Client: This site mixes exposed hydrophobic side chains on helices with polar groups and positive charges. How can a nanobody cover the greasy parts while satisfying the polar ones?

The target is a DNA-binding transcriptional regulator from Gammaproteobacteria: MKRRSIEPRQPRTQTEESLCRALLSMRTVAEMRDFLRDLCTPAEVEALVDRWSVVPHLLTATPYREIHELTAVSITTIGRVARYLNQGNGGYLAAVARAQHARKPRRAIGASREQGNALRVTNTSAKPIRPRRSPEVRA

The starting nanobody is: QVQLVESGGGLVQAGDSLRLSCAASGRTVKFVVMGWFRQAPGKERERVASIIWRDGLTDYADSVKGRFTISRDNAKRTLYLQMNTLKPEDTAVYYCAALGDDYYDYWGQGTQVTVSS

Predicted structure:
């Protein structure tokens, strides 16, 4: 719990709910990125990105050493994410289940789904590179 | 190379049921999520339902909750969509898709579902 010189006037549940509503009000990846960058220090953003990046690897039962090599995320952090994925509040699973992002076509023929998909699946980078969201689908 | 092949589409009447299947073939690939998307003429493609492959947790678009059920068979590497109480608004091309780590990178060719009033 954070140490404070005075206590907030509103209960923690109300202030947390207010933040959640602000997050839900973002309509685009660019708006969300701007909001997170205003809200967080650069180190805090990096920590959030690191935690999220290991979730898909844990869902495919990738060994922790391999996840570390792919993502550069510490084994300690991977273990903590795994604990919350399996015994947490269900937030990681809800976000994964609701994913809607399709990869944008990058090039004409030859940079098609087959080549990109094979490289993506078998050789996931250490940290996800996130292009702009697909314009096709919004929730 | 991975191929997703949909089947089970067709022409049905409002109120009918239809079951779509999606078979994954080719190389072994680890999927995080599989899902069904649909696209009606002149509309954007939308997510209908998804399932986390390992855990079986499902999620549905509001427009299909209570009418559609997504399921999977791990041994057959097959995804299903049971569509009950079909409405003319459900008319679309239905696509099977698989999410790797961040993006739906694998797509089927689609199967047409037409619901007549």
């Amino acid at each position: 719990m954070k140490r404070r010189s005075i206590e907030p006037r509103q209960p923690r549940t109300q202030t947390e709910e207010s933040l959640c509503r602000a997050l839900l009000s973002m309509r685009t990846v660019a708006e969300m990125r701007d909001f997170l960058r205003d809200l967080c220090t650069p180190a805090e953003v990096e920590a959030l990105v690191d935690r999220w990046s290991v979730v898909p690897h844990l869902l495919t039962a990738t060994p922790y050493r391999e996840i570390h090599e792919l993502t550069a995320v510490s084994i300690t952090t991977i273990g903590r994410v795994a604990r919350y994925l399996n015994q947490g509040n269900g937030g990681y699973l809800a976000a994964v289940a609701r994913a809607q992002h399709a990869r944008k076509p990058r090039r004409a023929i030859g940079a098609s789904r087959e080549q990109g998909n094979a490289l993506r699946v078998t050789n996931t980078s250490a940290k996800p590179i996130r292009p702009r969201r697909s314009p096709e689908v919004r929730a | 190379q991975v191929q997703l092949v949909e089947s089970g589409g067709g022409l049905v009447q409002a109120g009918d049921s239809l079951r779509l299947s999606c078979a994954a073939s080719g190389r072994t690939v680890k999927f995080v999520v599989m899902g069904w998307f649909r696209q009606a003429p002149g509309k954007e493609r939308e997510r209908v339902a998804s399932i986390i492959w390992r855990d079986g947790l499902t999620d549905y678009a509001d427009s299909v909750k209570g009418r559609f059920t997504i399921s999977r068979d791990n041994a057959k590497r097959t995804l299903y969509l049971q569509m009950n109480t079909l409405k003319p608004e459900d008319t679309a091309v239905y696509y099977c898709a698989a999410l790797g780590d961040d993006y739906y990178d694998y797509w089927g060719q689609g199967t047409q579902v037409t619901v007549s009033s």

Consultant: All structures and binding effects here are computed, not measured. Numbering is sequential along each chain, not an antibody scheme, and edited residues always belong to the binder.

Client: The first round makes Val32 to Thr and Gly100 to Pro. Val32 rests on target Pro56 and Leu59, while Gly100 grazes Pro56. Will this variant bind worse?

Consultant: Yes, far worse, by prediction. No reliable pose emerges. Thr brings a hydroxyl to a hydrophobic patch and Pro restricts the CDR3 backbone; either could be responsible.

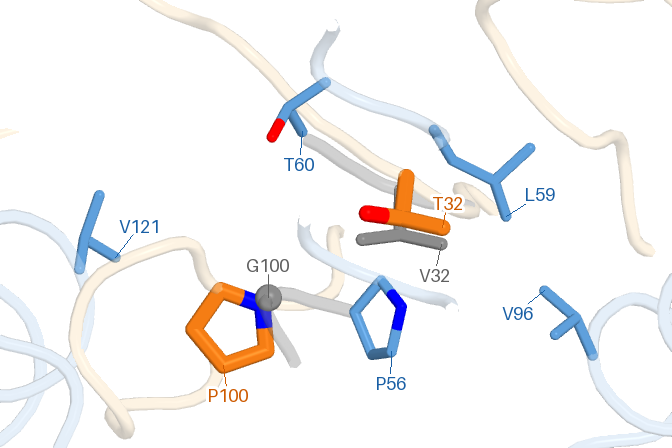
Val32 to Thr and Gly100 to Pro near target Pro56 and Leu59, with old side chains gray, new ones orange and target residues blue. Each close-up shows one of several predicted models, with close polar atoms joined by dashes; the discussion ignores those that don't recur across predictions.

Client: Try Phe31 to Tyr, Leu57 to Val, Tyr103 to Thr and Tyr106 to Phe. The originals meet target Thr60 (lightly), Leu93, His101 through Arg103, and Val121, respectively. How well does it bind?

Consultant: Probably much less well. Its placement is uncertain, though shrinking positions 57 and 103 may sacrifice packing.

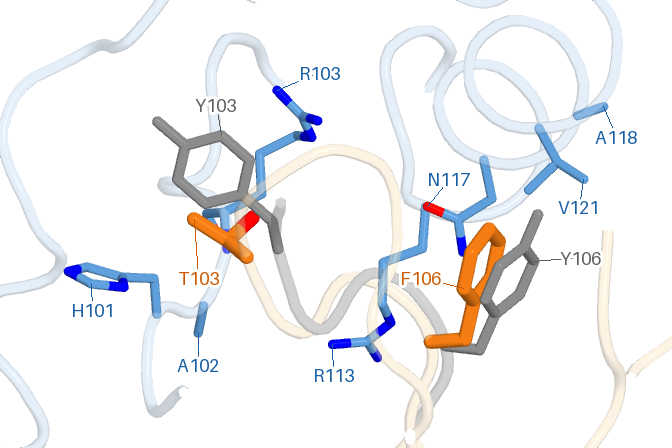
Tyr103 to Thr and Tyr106 to Phe near target His101, Arg103 and Val121.

Client: Take Lys30 to Arg, Ile52 to Arg, Tyr104 to Leu and Tyr106 to Asn. Lys30 touches target Thr60; Ile52, Leu59, Leu93, Val96 and Ala97; Tyr104, the target's Ala99 through His101; and Tyr106, its Val121. Do we lose affinity?

Consultant: Yes, predicted affinity falls sharply, with no dependable pose. Burying a charge at position 52 is one plausible cause.

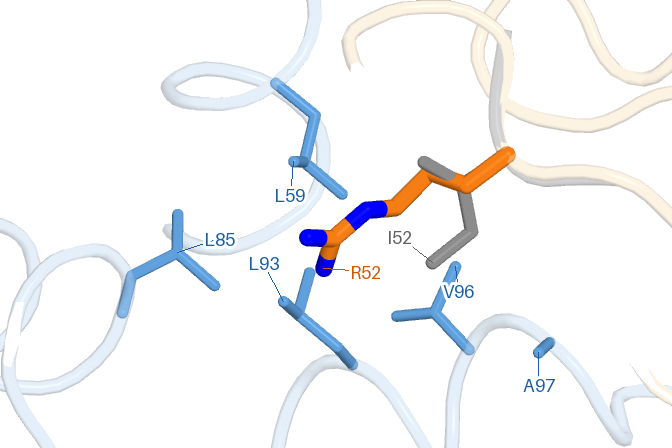
Ile52 to Arg near target Leu59, Leu93 and Val96.

Client: Consider Asp101 to Asn, Asp102 to Asn, Tyr103 to Phe and Tyr104 to Glu. Asp101 contacts target Pro56, Asp102 brushes target Trp52 and His101, and the tyrosines line the target's Ala99 through Arg103. Which binds tighter, variant or starting design?

Consultant: The variant, as modelled, so it becomes the best design so far. In a different pose, Asn101 packs against target Pro56, His57 and Thr60, hydrogen bonding to Thr60. Phe103 covers target Ser53 and Pro56, while Asn102 and Glu104 make no lasting contact. Less polar side chains may suit the surface around Pro56, but credit stays with the set.

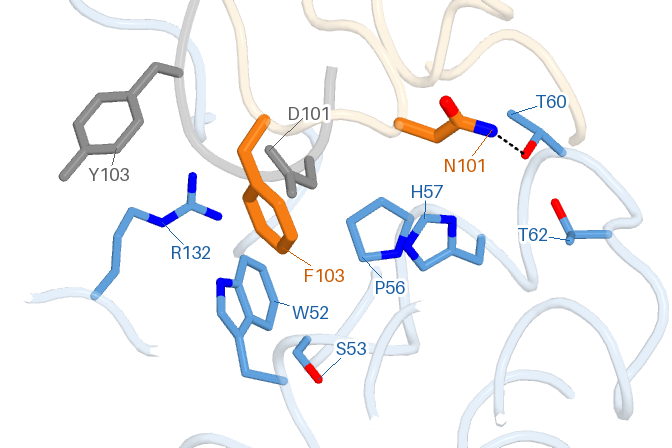
Tyr103 to Phe and Asp101 to Asn near target Pro56, His57 and Thr60.

Client: From there, make Ser50 to Gly, Ala98 to Gln, Asn102 to Phe and Phe103 to Tyr. Ser50 hydrogen bonds to target Ala97's backbone, Ala98 skims target Gln100, Asn102 is free, and Phe103 covers target Ser53 and Pro56. Is binding worse?

Consultant: No, it is predicted to be about equal, and the edits are dropped. The binder relocates, with Phe102 on target Ala82 and Asn86, and Tyr103 on target Gln87. New contacts may offset lost ones.

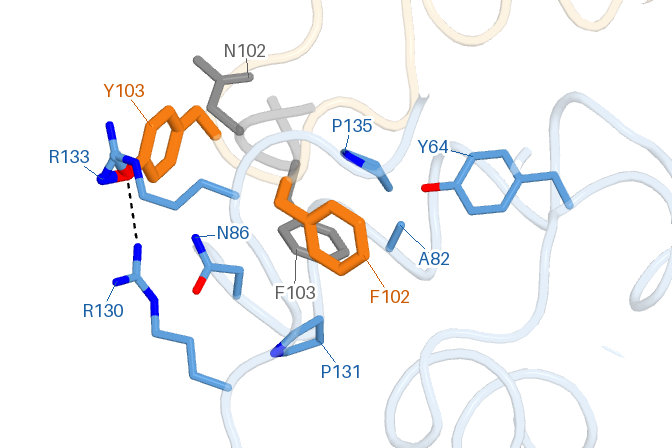
Phe103 to Tyr and Asn102 to Phe near target Ala82 and Asn86.

Client: Neither position 57 nor 106 now touches the target steadily. After Leu57 to Asn and Tyr106 to His, how well does it bind?

Consultant: Probably better, and both carry forward. Asn57 only grazes target Leu93 and His106 has no steady partner, so contacts do not explain the gain.

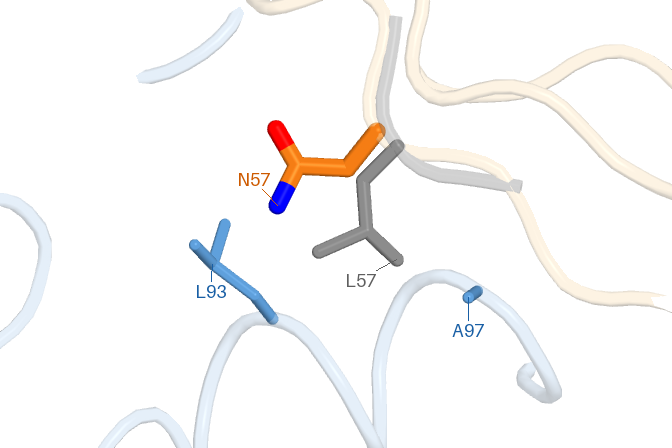
Leu57 to Asn near target Leu93 and Ala97.

Client: Phe31 brushes target Thr60, and Asn101 hydrogen bonds to it. With Phe31 to Leu and Asn101 to Asp, do we lose affinity?

Consultant: Yes, computed affinity falls. Leu31 still brushes Thr60, but Asp101 lacks the hydrogen bond. As the pose shifts, binder Lys30 gains a bond to target Thr62, while binder Arg54 leaves target Leu59 and Asn86. The losses may outweigh that gain.

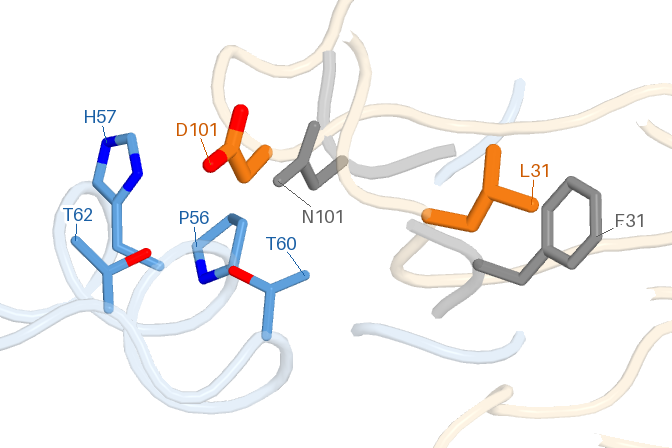
Asn101 to Asp and Phe31 to Leu near target Pro56, His57 and Thr60.

Client: Pair Asp55 to Asn with Asn101 to Asp. Asp55 skims target Leu59 and Leu93, and Asn101 holds Thr60. Does this or the best design so far bind tighter?

Consultant: The best design so far, by prediction. The variant docks differently, with Asn55 bonding to target Leu85's backbone and Asp101 disengaged. Losing the Thr60 anchor may matter.

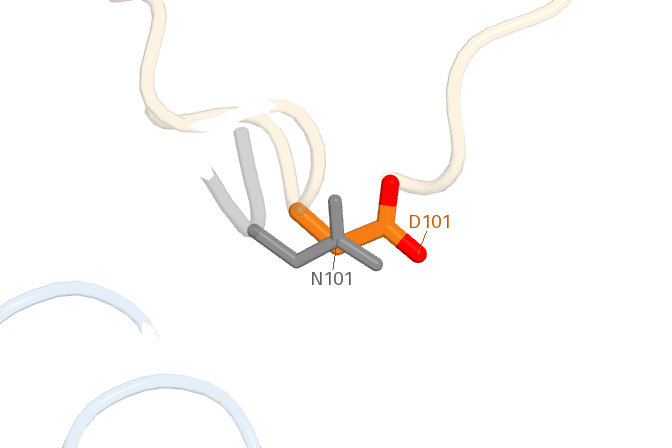
Asn101 to Asp, with no target residue close enough to draw.

Client: Now Phe31 to Leu and Val32 to Leu. Phe31 grazes target Thr60, and Val32 sits on target Pro56 and Leu59. Will it bind worse?

Consultant: No, better, in the model, and both edits stay. Leu31 remains marginal, while Leu32 keeps valine's partners and adds target Thr60 and Val96. The pose shifts, moving binder Arg54 onto target Thr60 and Ala61 and binder Asn101 off His57. The longer Leu32 probably fills the hydrophobic patch better, though it is never tested alone.

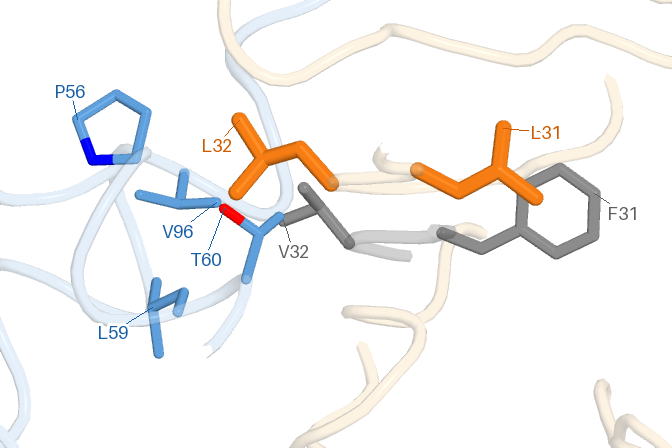
Val32 to Leu and Phe31 to Leu near target Pro56, Leu59, Thr60 and Val96.

Client: Try Leu31 to Phe, Asn57 to Arg, Leu99 to Phe and Phe103 to Ile. Leu31 and Asn57 skim target Thr60 and Leu93, Leu99 meets target Ala99 and Gln100, and Phe103 now meets target Trp52 and Pro56. How well does it bind?

Consultant: Probably far less well, with no trustworthy pose. Ile103 may miss the ring packing, or Phe99 may crowd its neighbors.

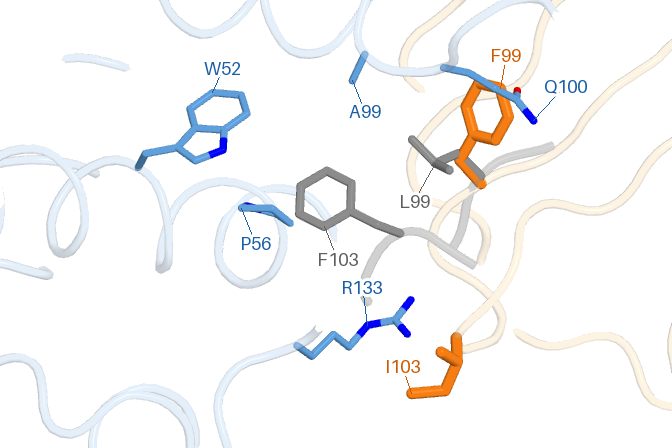
Phe103 to Ile and Leu99 to Phe near target Trp52, Pro56 and Gln100.

Client: Take Ile52 to Val, Arg54 to Met, Ala98 to Ser and Asn102 to Trp. Ile52 covers target Leu93, Val96 and Ala97; Arg54 meets target Thr60 and Ala61; Ala98's backbone bonds to target Gln100; Asn102 grazes target His57. Do we lose affinity?

Consultant: Yes, a large loss is predicted. No clear pose forms; reduced packing at 52 or bulk at 102 might contribute.

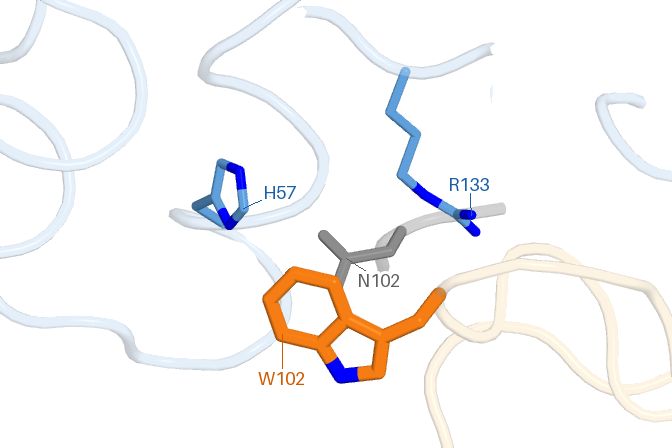
Asn102 to Trp near target His57 and Arg133.

Client: Gly100 has no steady partner, and Asn101 contacts target Pro56 and Thr60. With Gly100 to Trp and Asn101 to Asp, which design binds tighter?

Consultant: The best design so far, by a wide predicted margin. The variant finds no convincing position. Since the variant with Pro100 also fares badly, the loop may need glycine's smallness or flexibility.

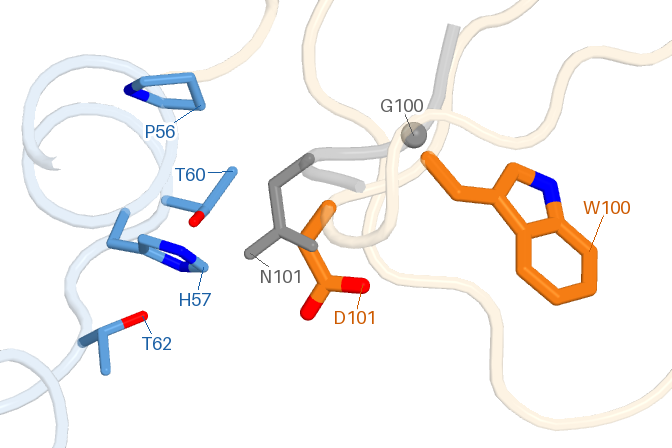
Asn101 to Asp and Gly100 to Trp near target Pro56 and Thr60.

Client: Repeat Asp55 to Asn and Asn101 to Asp, now with Leu31 and Leu32 present. Asp55 still skims target Leu59 and Leu93, and Asn101 bonds to Thr60. Is binding worse?

Consultant: No, it is expected to be about equal, and neither edit is kept. Asn55 stays marginal, while Asp101 hydrogen bonds to target Thr60 and His57. The leucines may steady a pose that accommodates Asp, so the hydrogen bond could matter more than the charge.

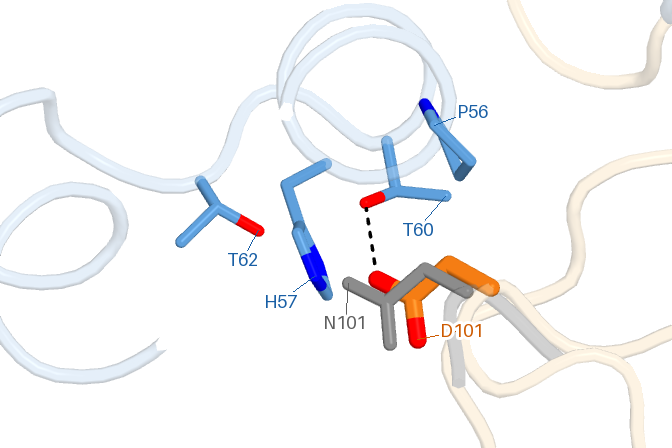
Asn101 to Asp near target Pro56, His57 and Thr60.

Client: Make Asn57 to Leu, Asn101 to Asp, Asn102 to Asp and Glu104 to Lys. Asn57 and Asn102 brush target Leu93 and His57, Asn101 holds Thr60, and Glu104 is free. How well does it bind?

Consultant: Probably much less well. The pose changes, with Asp101 making a backbone hydrogen bond to target Arg83, Asp102 disengaged, and Leu57 and Lys104 touching only lightly. Rearranging CDR3's charges may disfavor the earlier fit.

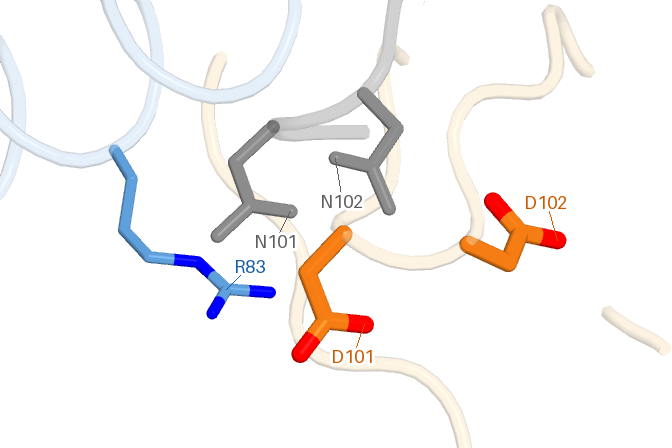
Asn101 to Asp and Asn102 to Asp near target Arg83.

Client: Next come Asn57 to Gly, Asp59 to Leu, Asn101 to Leu and His106 to Gln. Asp59 forms a salt bridge with target Arg98, Asn101 bonds to target Thr60, and Asn57 and His106 graze target Leu93 and Gln100. Do we lose affinity?

Consultant: Yes, modelled affinity drops steeply, and the pose is unresolved. Leucine side chains can make neither polar link, a likely cost.

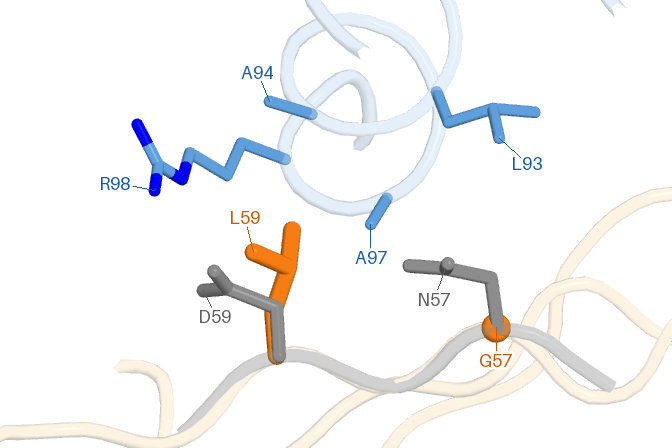
Asp59 to Leu and Asn57 to Gly near target Leu93 and Arg98.

Client: Consider Leu31 to Gly, Leu32 to Tyr, Ile52 to Lys and Asp59 to Glu. Leu31 skims target Thr60, Leu32 and Ile52 cover the hydrophobic patch around target Val96, and Asp59 pairs with target Arg98. Which design binds tighter?

Consultant: The best design so far is strongly favored in the predictions. The variant has no credible pose. Tyr32 may be too large, and Lys52 again brings charge to a nonpolar surface.

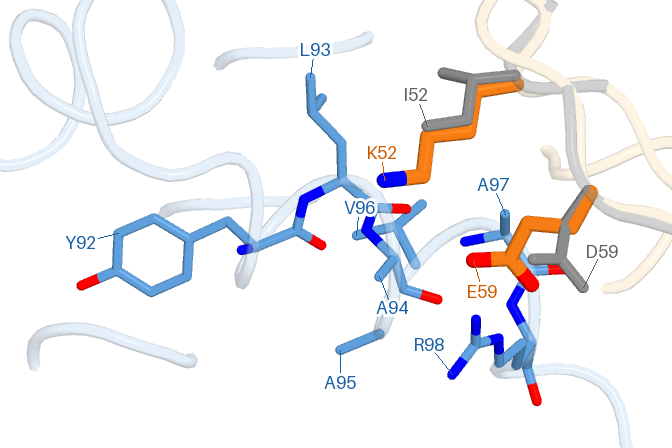
Asp59 to Glu and Ile52 to Lys near target Leu93, Val96 and Arg98.

Client: Try Arg54 to Thr, Leu99 to His, Phe103 to Val and Asp105 to Asn. Arg54 meets target Thr60 and Ala61, Leu99 and Asp105 engage target Gln100, and Phe103 covers target Trp52 and Pro56. Will it bind worse?

Consultant: Yes, far worse, as computed. Docking is uncertain, but disturbing several contacts at once probably costs too much.

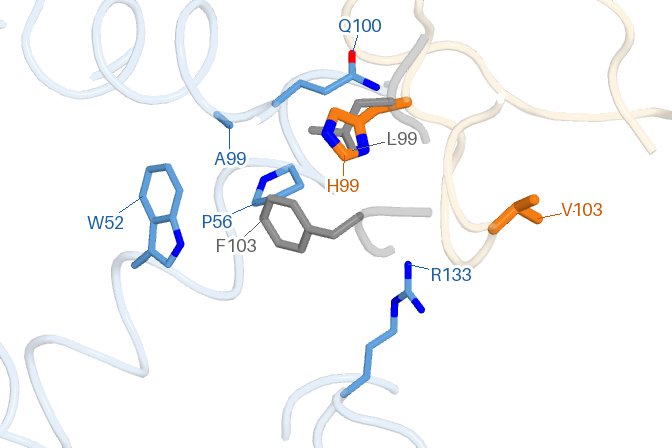
Leu99 to His and Phe103 to Val near target Trp52, Pro56 and Gln100.

Client: Ala98's backbone bonds to target Gln100, while Glu104 has no steady partner. After Ala98 to Asp and Glu104 to Val, how well does it bind?

Consultant: Probably far less well, without a reliable pose. Asp98 might disturb the base of CDR3, though Val104 could contribute.

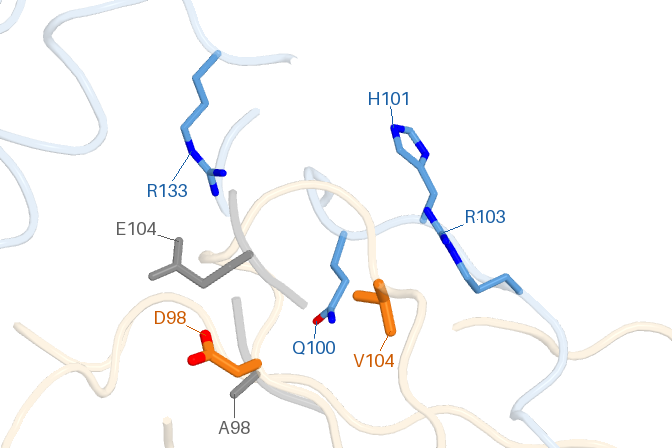
Ala98 to Asp and Glu104 to Val near target Gln100 and His101.

Client: Which design is best overall?

Consultant: The round nine design, carrying Leu31, Leu32, Asn57, Asn101, Asn102, Phe103, Glu104 and His106. It is predicted to bind far better than the start, with a confidently modelled interface.

Its sequence is: QVQLVESGGGLVQAGDSLRLSCAASGRTVKLLVMGWFRQAPGKERERVASIIWRDGNTDYADSVKGRFTISRDNAKRTLYLQMNTLKPEDTAVYYCAALGNNFEDHWGQGTQVTVSS

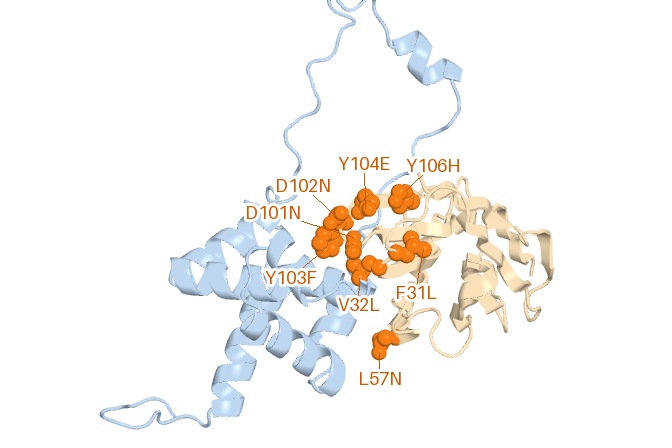
The final complex, with target pale blue, binder pale orange and side chains differing from the start as orange spheres.

Client: So what does this target want?

Consultant: The predictions favor aliphatic side chains, Leu32 and Ile52, over the target's Pro56, Leu59, Leu93 and Val96, and aromatic Phe103 against its Trp52 and Pro56. Around that core, they favor a hydrogen bond from position 101 to target Thr60, most dependably from Asn, and acidic Asp59 facing target Arg98. Binder Ala98, Leu99, Asp105 and framework Trp107 surround target Gln100.

They disfavor charge at binder position 52, replacing Gly100, smaller side chains at 103 and removing those polar links. Because these edits come in groups, each warning remains an inference.